# Editing a minibinder against a universal stress protein

An arginine on the last strand of the target, a universal stress protein from Nitrospirota, offers a binder both a charged side chain and a backbone edge to pair with. All structures and binding effects here are computed, not measured.

Target: MTPRRILVATDFSECSNDAIESAVGLAACFSAELFLLHVFEPPFYTLEGREARIHPEVDRWVRELREKESKKLDGKVEAVKRQGVNVRPYFKEGSPLVEILKVAEEIGADLVVLGTHGRTGMDRFVMGSVAERVTRKAPCSVLIIREKHPGGG

Starting 64-residue binder: QKIKISELSKDNRELFENLKDFFKKIGPPDIEPLLVLPEKDSKGKIPHEQKIELDSKGKVKVIN

Folding the sequences together gives this model.
């Protein structure tokens, strides 16, 4: 099959930027629709689905951070549009694993594209827990974008 | 290390070949993509994953 609906997730790390670059190239090559997803994971929230009360000053800071990340997503979408690719943004809040899987199912994704790790640096050379879990549960094929062995850089 | 492409479904084999060609000809040379394919059983469920690694030259490995 030729991919027609490609989901790529970003947390704005270099690894996810590599994933976007590959997903954009694939979308252009196969004339696919690209869905660019960012999952905002608010700090100090539990991921168990419980409502959490947070201090009002922390809540304001979280809202400001959400807005900043929303603007970063808009910037990525604009850059992709300039490359002539049909792209739609998805901005979700919650657990990256949960939201990636929900959006993949919602859009009927043929291919999910991820980087090997997120913003936490310790998983740079191994597949991060989010990527590993998505590959196990995804309703479609998953393409993991990894750097070559870091030779010095 | 050996991959039996004939064991892939037609759709998965075509996907693999399309991705292999892309990364060999067009894709960034400093990337080692890993393709993970879902395998459906006779009930239509997505069972244990099959992993197929594509290196920067488009060479294939199956990883479980």
């Amino acid at each position: 099959m030729t991919p027609r609906r490609i989901l790529v997730a970003t947390d704005f790390s270099e690894c996810s930027n590599d994933a976007i670059e590959s997903a954009v190239g694939l979308a252009a090559c196969f004339s696919a629709e690209l869905f660019l997803l960012h999952v905002f994971e608010p700090p100090f929230y539990t991921l168990e689905g419980r409502e959490a009360r947070i201090h009002p000053e922390v809540d304001r800071w979280v809202r400001e951070l959400r807005e900043k990340e929303s603007k970063k997503l808009d910037g990525k979408v604009e850059a992709v549009k300039r490359q002539g690719v049909n792209v739609r943004p998805y901005f979700k809040e919650g657990s990256p694993l949960v939201e990636i899987l929900k959006v993949a199912e919602e859009i009927g994704a043929d291919l999910v594209v991820l980087g090997t790790h997120g913003r936490t640096g310790m998983d740079r050379f191994v597949m991060g827990s989010v990527a590993e879990r998505v590959t196990r549960k995804a309703p479609c094929s998953v393409l993991i974008i990894r750097e070559k062995h870091p030779g010095g850089g | 290390q050996k991959i039996k492409i004939s064991e892939l479904s037609k759709d998965n084999r075509e996907l693999f070949e399309n991705l292999k060609d892309f990364f060999k000809k067009i894709g960034p040379p400093d990337i080692e993509p890993l393709l993970v394919l879902p395998e459906k059983d006779s009930k239509g469920k997505i069972p244990h994953e099959q992993k197929i690694e594509l290196d920067s030259k488009g060479k294939v490995k199956v990883i479980n």

The binder's first strand pairs with target Val142, Ile144 and that arginine, Arg146. Its helix covers the target's N-terminus and a nonpolar patch around target Leu26 and Leu143. Each design is made from, and compared with, the incumbent, the best design so far.

## L15F

Could you tell me whether L15F improves predicted affinity?

No, predicted affinity drops. Leu15, on the binder's helix, rests against target Met1 and Pro3. With phenylalanine there, the binder cannot be placed reliably, perhaps because the ring fits this spot less well.

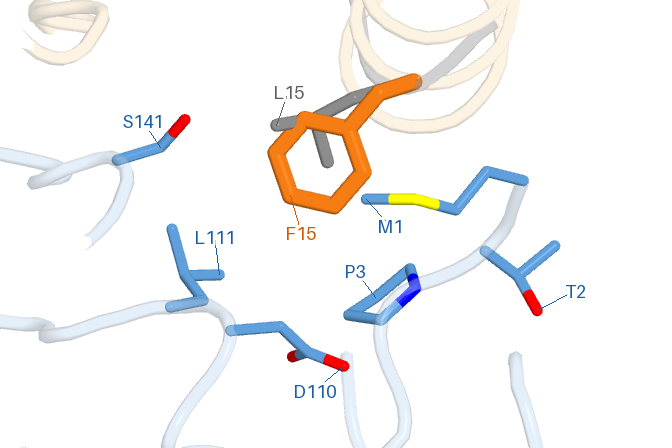
L15F near target Met1 and Pro3, with the old side chain gray, the new one orange and target residues blue. Only one of the repeated predictions is pictured each time, with dashes for its possible hydrogen bonds; some don't hold up in repeat predictions, and the text doesn't count them.

## E14R/F23M/E32Q

After E14R/F23M/E32Q, is modelled binding more or less avid?

Far less avid, it seems. In the incumbent, Glu14 and Glu32 hydrogen-bond to target Met1 and Arg146, while Phe23 covers target Ser22, Leu143 and Ile145. No dependable arrangement emerges afterward, and no single edit can be blamed.

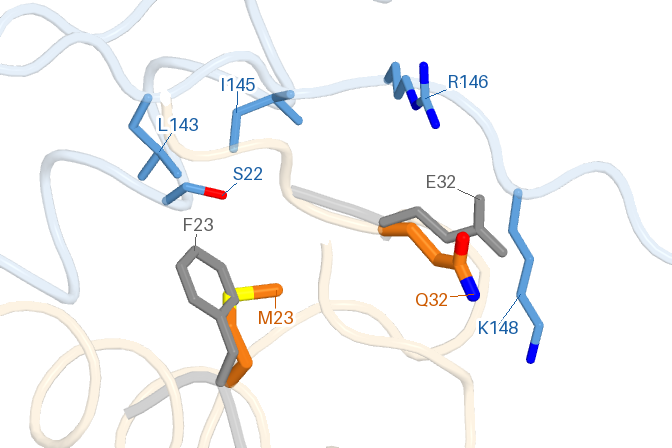
E32Q and F23M beside target Ser22, Leu143, Ile145 and Arg146.

## E49Q

Is E49Q expected to increase affinity?

Yes, a large increase is expected, and the edit carries forward. Glu49, on the binder's second strand, only grazes target Thr135 and Arg136, whereas glutamine hydrogen-bonds to the Thr135 backbone. An amide can donate to a carbonyl and a carboxylate cannot, which probably explains the gain, even though binder Asn18 loses its bond to target Thr2.

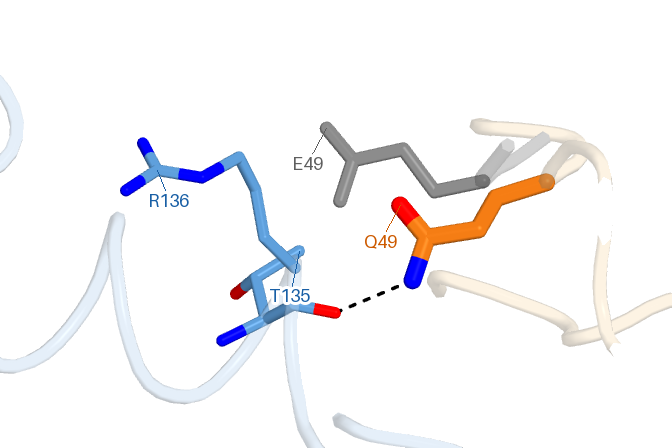
E49Q beside target Thr135 and Arg136.

## F22Y/F23V/L34F

In short, what is the expected effect of F22Y/F23V/L34F?

It is expected to diminish binding greatly. The incumbent's Phe22 lies against target Gly25, Leu26 and Cys29, its Phe23 meets target Leu143, and its Leu34 pairs with target Ile144. The new design has no trustworthy placement, possibly because nonpolar packing is disturbed.

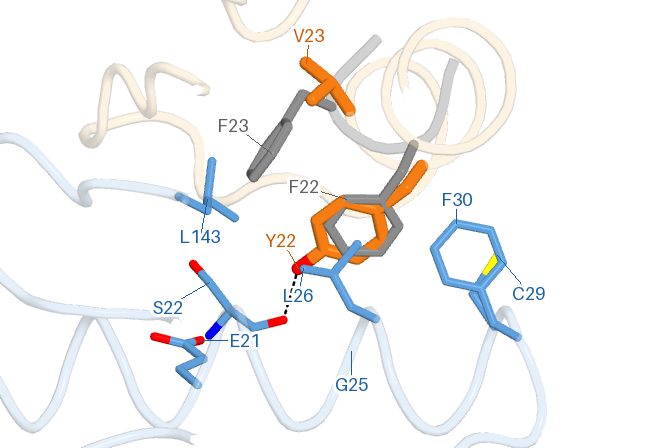
F22Y and F23V near target Gly25, Leu26, Cys29 and Leu143.

## K40Y/P47L/E53Q

Does K40Y/P47L/E53Q improve computed affinity?

Yes, computed affinity improves, and all three strand edits are kept. Binder Tyr40 brushes target Pro139 and Cys140, where lysine has no lasting contact, and binder position 47 stays unengaged. Gln53 gives up the binder glutamate's salt bridge to target Arg146, but binder Glu32 forms one instead. The credit cannot be divided.

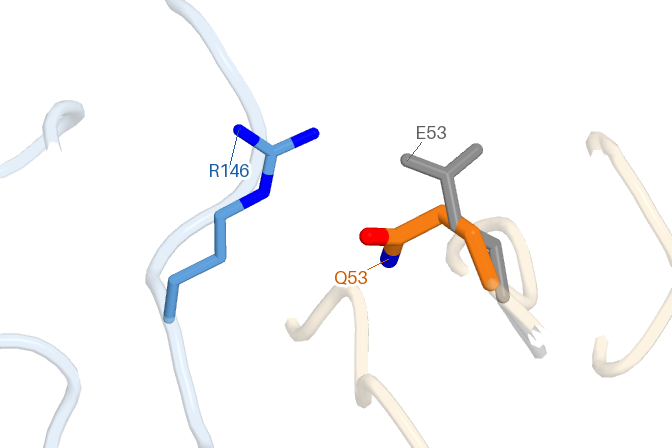
E53Q beside target Arg146.

## E32L/L34T/P38K

After E32L/L34T/P38K, is the binder predicted to hold more or less avidly?

Much less avidly. Binder Leu32 loses the salt bridge and backbone pairing with target Arg146, while binder Thr34 still pairs with target Ile144 but no longer nestles against it. New bonds from binder Lys38 to the backbone of target Thr135 and Arg136 apparently cannot compensate.

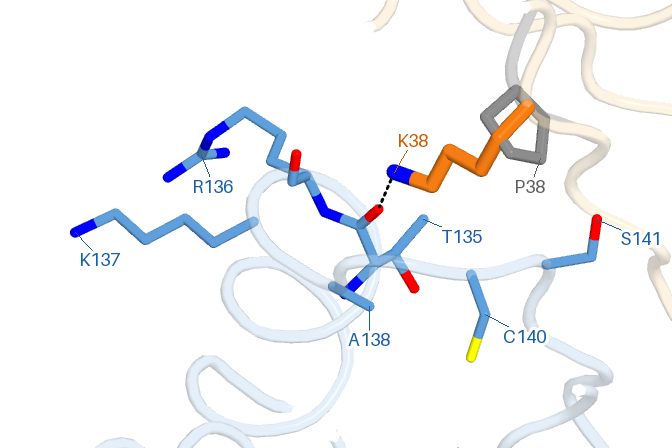
P38K near target Thr135, Arg136, Cys140 and Ser141.

## E14R/F23S/L35R

Should we expect E14R/F23S/L35R to increase affinity?

No, a large decrease is expected. The incumbent's Glu14 bonds to target Met1, and its Phe23 and Leu35 both cover target Leu143. Polar replacements plausibly suit that greasy surface poorly, though the new complex is too uncertain to read.

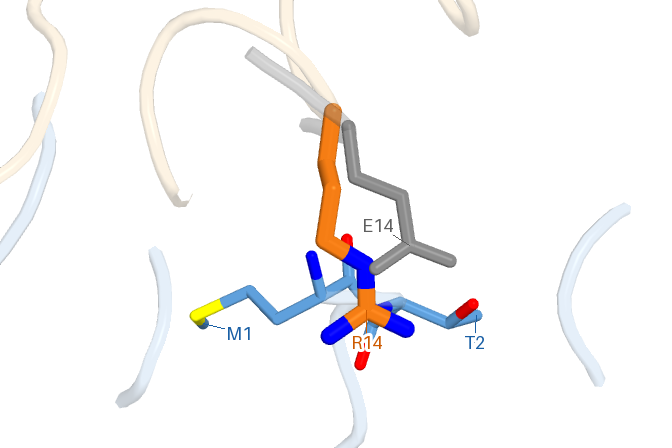
E14R near target Met1 and Thr2, with the variant laid onto the earlier design's pose.

## E32D/P38R/Q53H

Briefly, what should E32D/P38R/Q53H do to binding?

It is expected to weaken binding sharply. Binder Asp32 and His53 both engage target Arg146, and binder Arg38 bonds to the backbone of target Thr135 and Cys140. However, binder Gln49 loses its own bond to Thr135, and binder Leu34 its packing against target Ile144. Those losses may outweigh the additions.

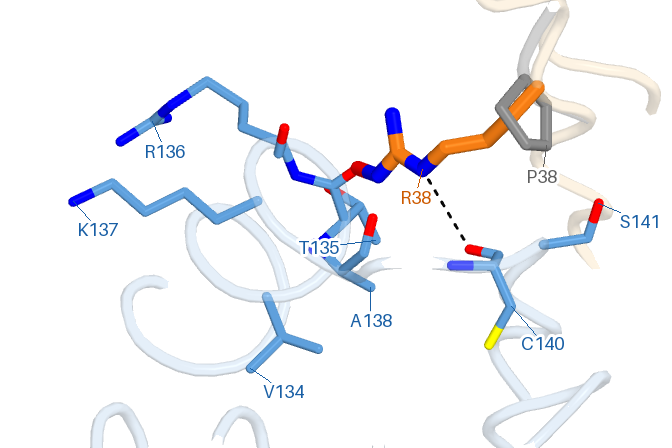
P38R near target Thr135, Arg136 and Cys140.

## L15V/L19F/D30E

Would you say whether L15V/L19F/D30E improves predicted affinity?

No, predicted affinity falls. Binder Phe19 reaches beyond target Leu26 to Pro3, Phe30, Leu111 and Leu143, and binder Glu30 keeps the backbone bond to target Lys148. But the shorter binder Val15 loses target Pro3, and binder Asp11 its bond to target Met1, suggesting a poorer fit at the target's N-terminus.

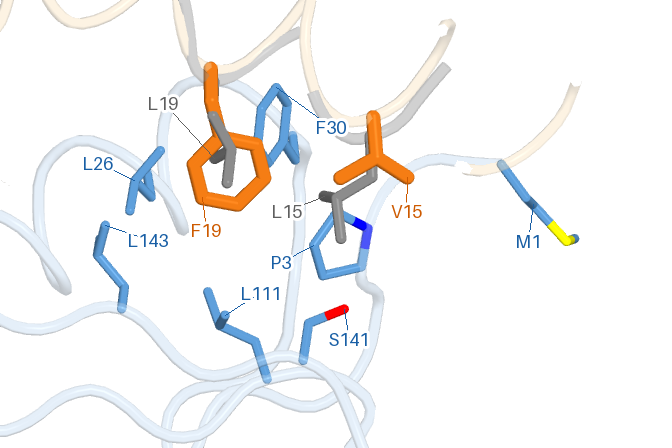
L19F and L15V among target Met1, Pro3, Leu26 and Phe30.

## P28K/D30H/Q50L

With P28K/D30H/Q50L, does modelled binding become more or less avid?

More avid, it seems, and this design becomes the incumbent. In the binder's loop, Lys28 forms a salt bridge with target Glu21, which proline merely leans against. Binder His30 retains the backbone bond to target Lys148, and binder position 50 remains unengaged. The charge pair is a plausible contributor, but is not tested alone.

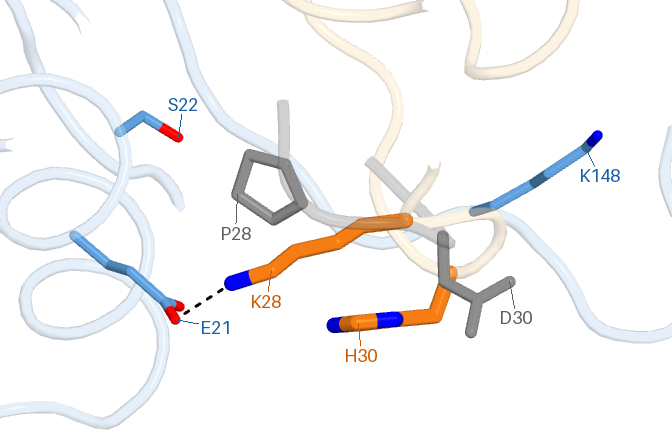
D30H and P28K near target Glu21, Ser22 and Lys148.

## E14W/E32W/P38N

Is E14W/E32W/P38N expected to raise affinity?

No, little change is expected, so the incumbent stays. Binder Trp14 trades a bond to target Met1 for contact with Thr2, Pro3 and Phe30. Binder Trp32 preserves pairing with target Arg146, and binder Asn38 hydrogen-bonds to proline's former neighbours, target Cys140 and Ser141. Bonds lost from binder Asp11 and Gln53 may offset any benefit.

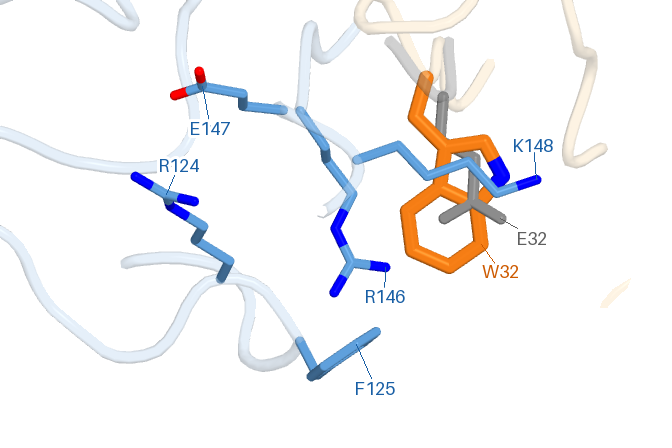
E32W beside target Arg146, Glu147 and Lys148.

## I31G/I46Y/S56L

What effect on binding is expected from I31G/I46Y/S56L?

It is expected to diminish binding. Gly31 removes the binder side chain covering target Ile145, and nearby links to target Glu21, Arg146 and Lys148 disappear, perhaps because flexible glycine loosens the strand. Neither Tyr46 nor Leu56, both in binder loops, holds a contact.

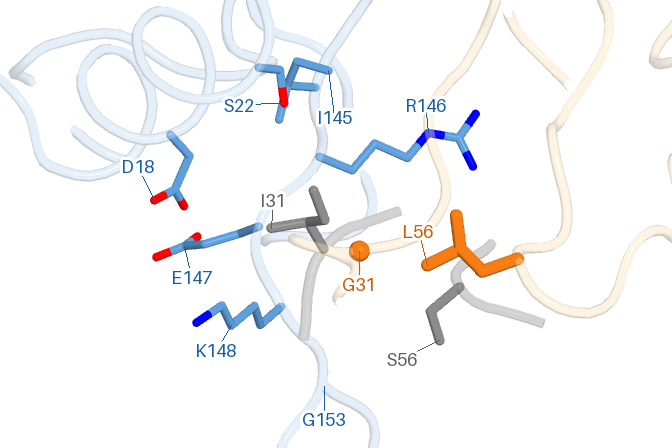
I31G and S56L, with target Ile145, Arg146 and Lys148.

## F22L/L34W/P38Q

Could you say whether F22L/L34W/P38Q improves computed affinity?

No, computed affinity drops steeply. Binder Trp34 reaches target Met127, but binder Leu22 loses target Gly25, and binder Gln38 leaves target Cys140 and Ser141 for the Thr135 backbone. Binder Phe23 also slips off target Ile145, hinting that the new contacts come at the expense of the overall fit.

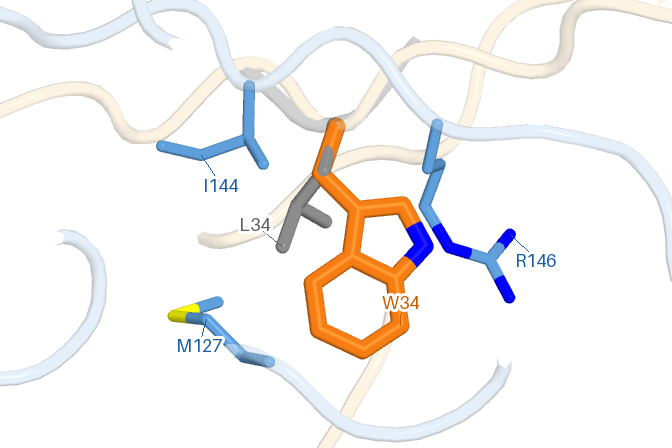
L34W among target Met127, Ile144 and Arg146.

## K28Q/H30K/Q53H

After K28Q/H30K/Q53H, is predicted binding more or less avid?

Apparently neither, and the incumbent remains. Binder Lys30 and His53 preserve the bonds to target Lys148 and Arg146. Binder Gln28 forfeits the salt bridge to target Glu21, while binder Glu32 regains one with Arg146. The Glu21 bridge thus looks dispensable or replaceable.

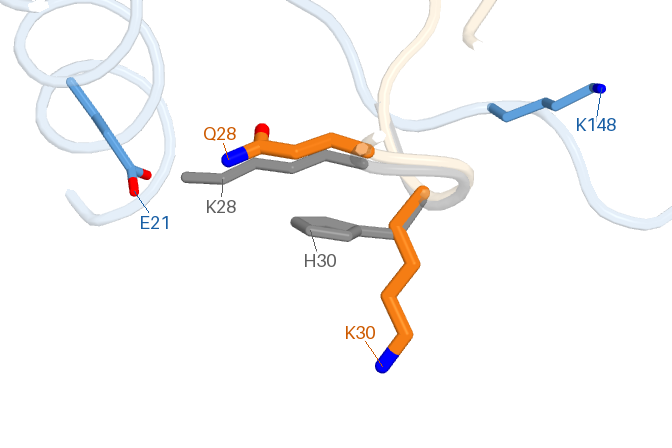
H30K and K28Q near target Glu21 and Lys148.

## H48Y

Is an increase in affinity expected from H48Y?

No, essentially no change is expected, and the edit is not kept. Neither histidine nor tyrosine at this position on the binder's second strand consistently touches the target.

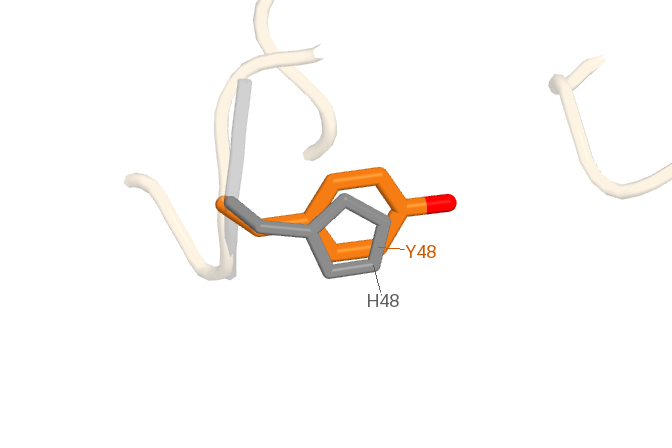
H48Y, with no target residue close enough to draw.

## E7D

What is the expected effect of E7D?

It is expected to have no appreciable effect, so the incumbent stands. The edit shortens an acidic side chain in a binder loop, and neither version engages the target.

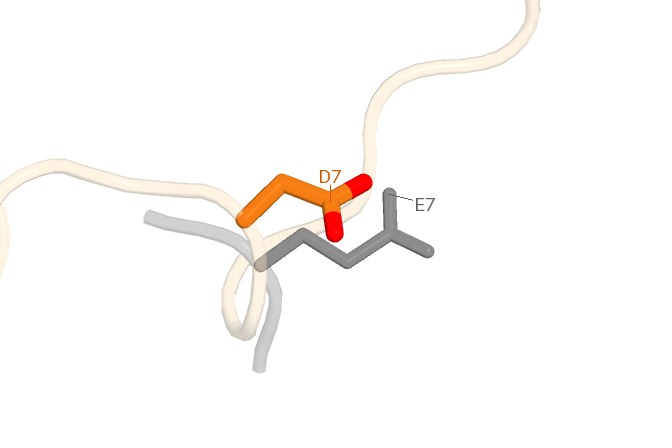
E7D, with no target residue within drawing range.

## The resulting binder

Which design is best overall?

It combines E49Q, K40Y/P47L/E53Q and P28K/D30H/Q50L, and is predicted to bind far better than the start, with a confidently modelled interface.

Final binder: QKIKISELSKDNRELFENLKDFFKKIGKPHIEPLLVLPEYDSKGKILHQLKIQLDSKGKVKVIN

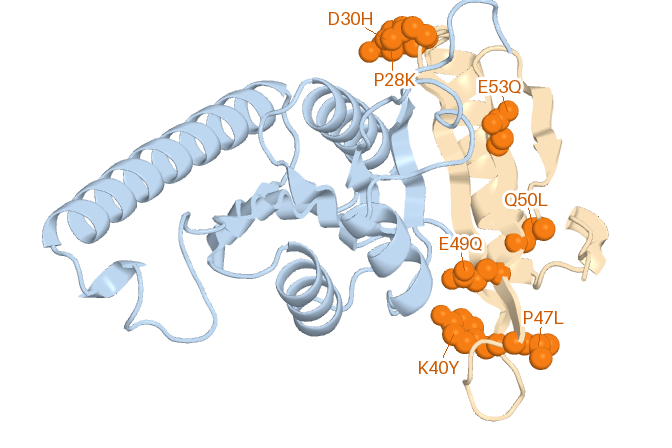
The whole final complex, target pale blue and binder pale orange, with side chains that differ from the start as orange spheres.

## What does this target want from a binder?

The predictions favor backbone pairing from binder positions 30, 32, 34 and 36 to target Lys148, Arg146, Ile144 and Val142. Beside that seam, they favor nonpolar cover from binder Leu15, Leu19, Phe22, Phe23 and Ile31.

The clearest single preference is for glutamine over glutamate at binder position 49, apparently as a hydrogen-bond donor to target Thr135. Binder Lys28 and Gln53 suit target Glu21 and Arg146, although glutamine and histidine, respectively, do about as well in combination.

The predictions argue against phenylalanine at binder position 15. Designs that replace binder Phe22, Phe23, Ile31 or Leu34 also fare poorly, as do those with long side chains at position 38, where proline or compact asparagine is tolerated. These warnings come from grouped edits and are less certain. Overall, the predictions favor preserving the paired strand and its nonpolar neighbours over reaching for extra contacts.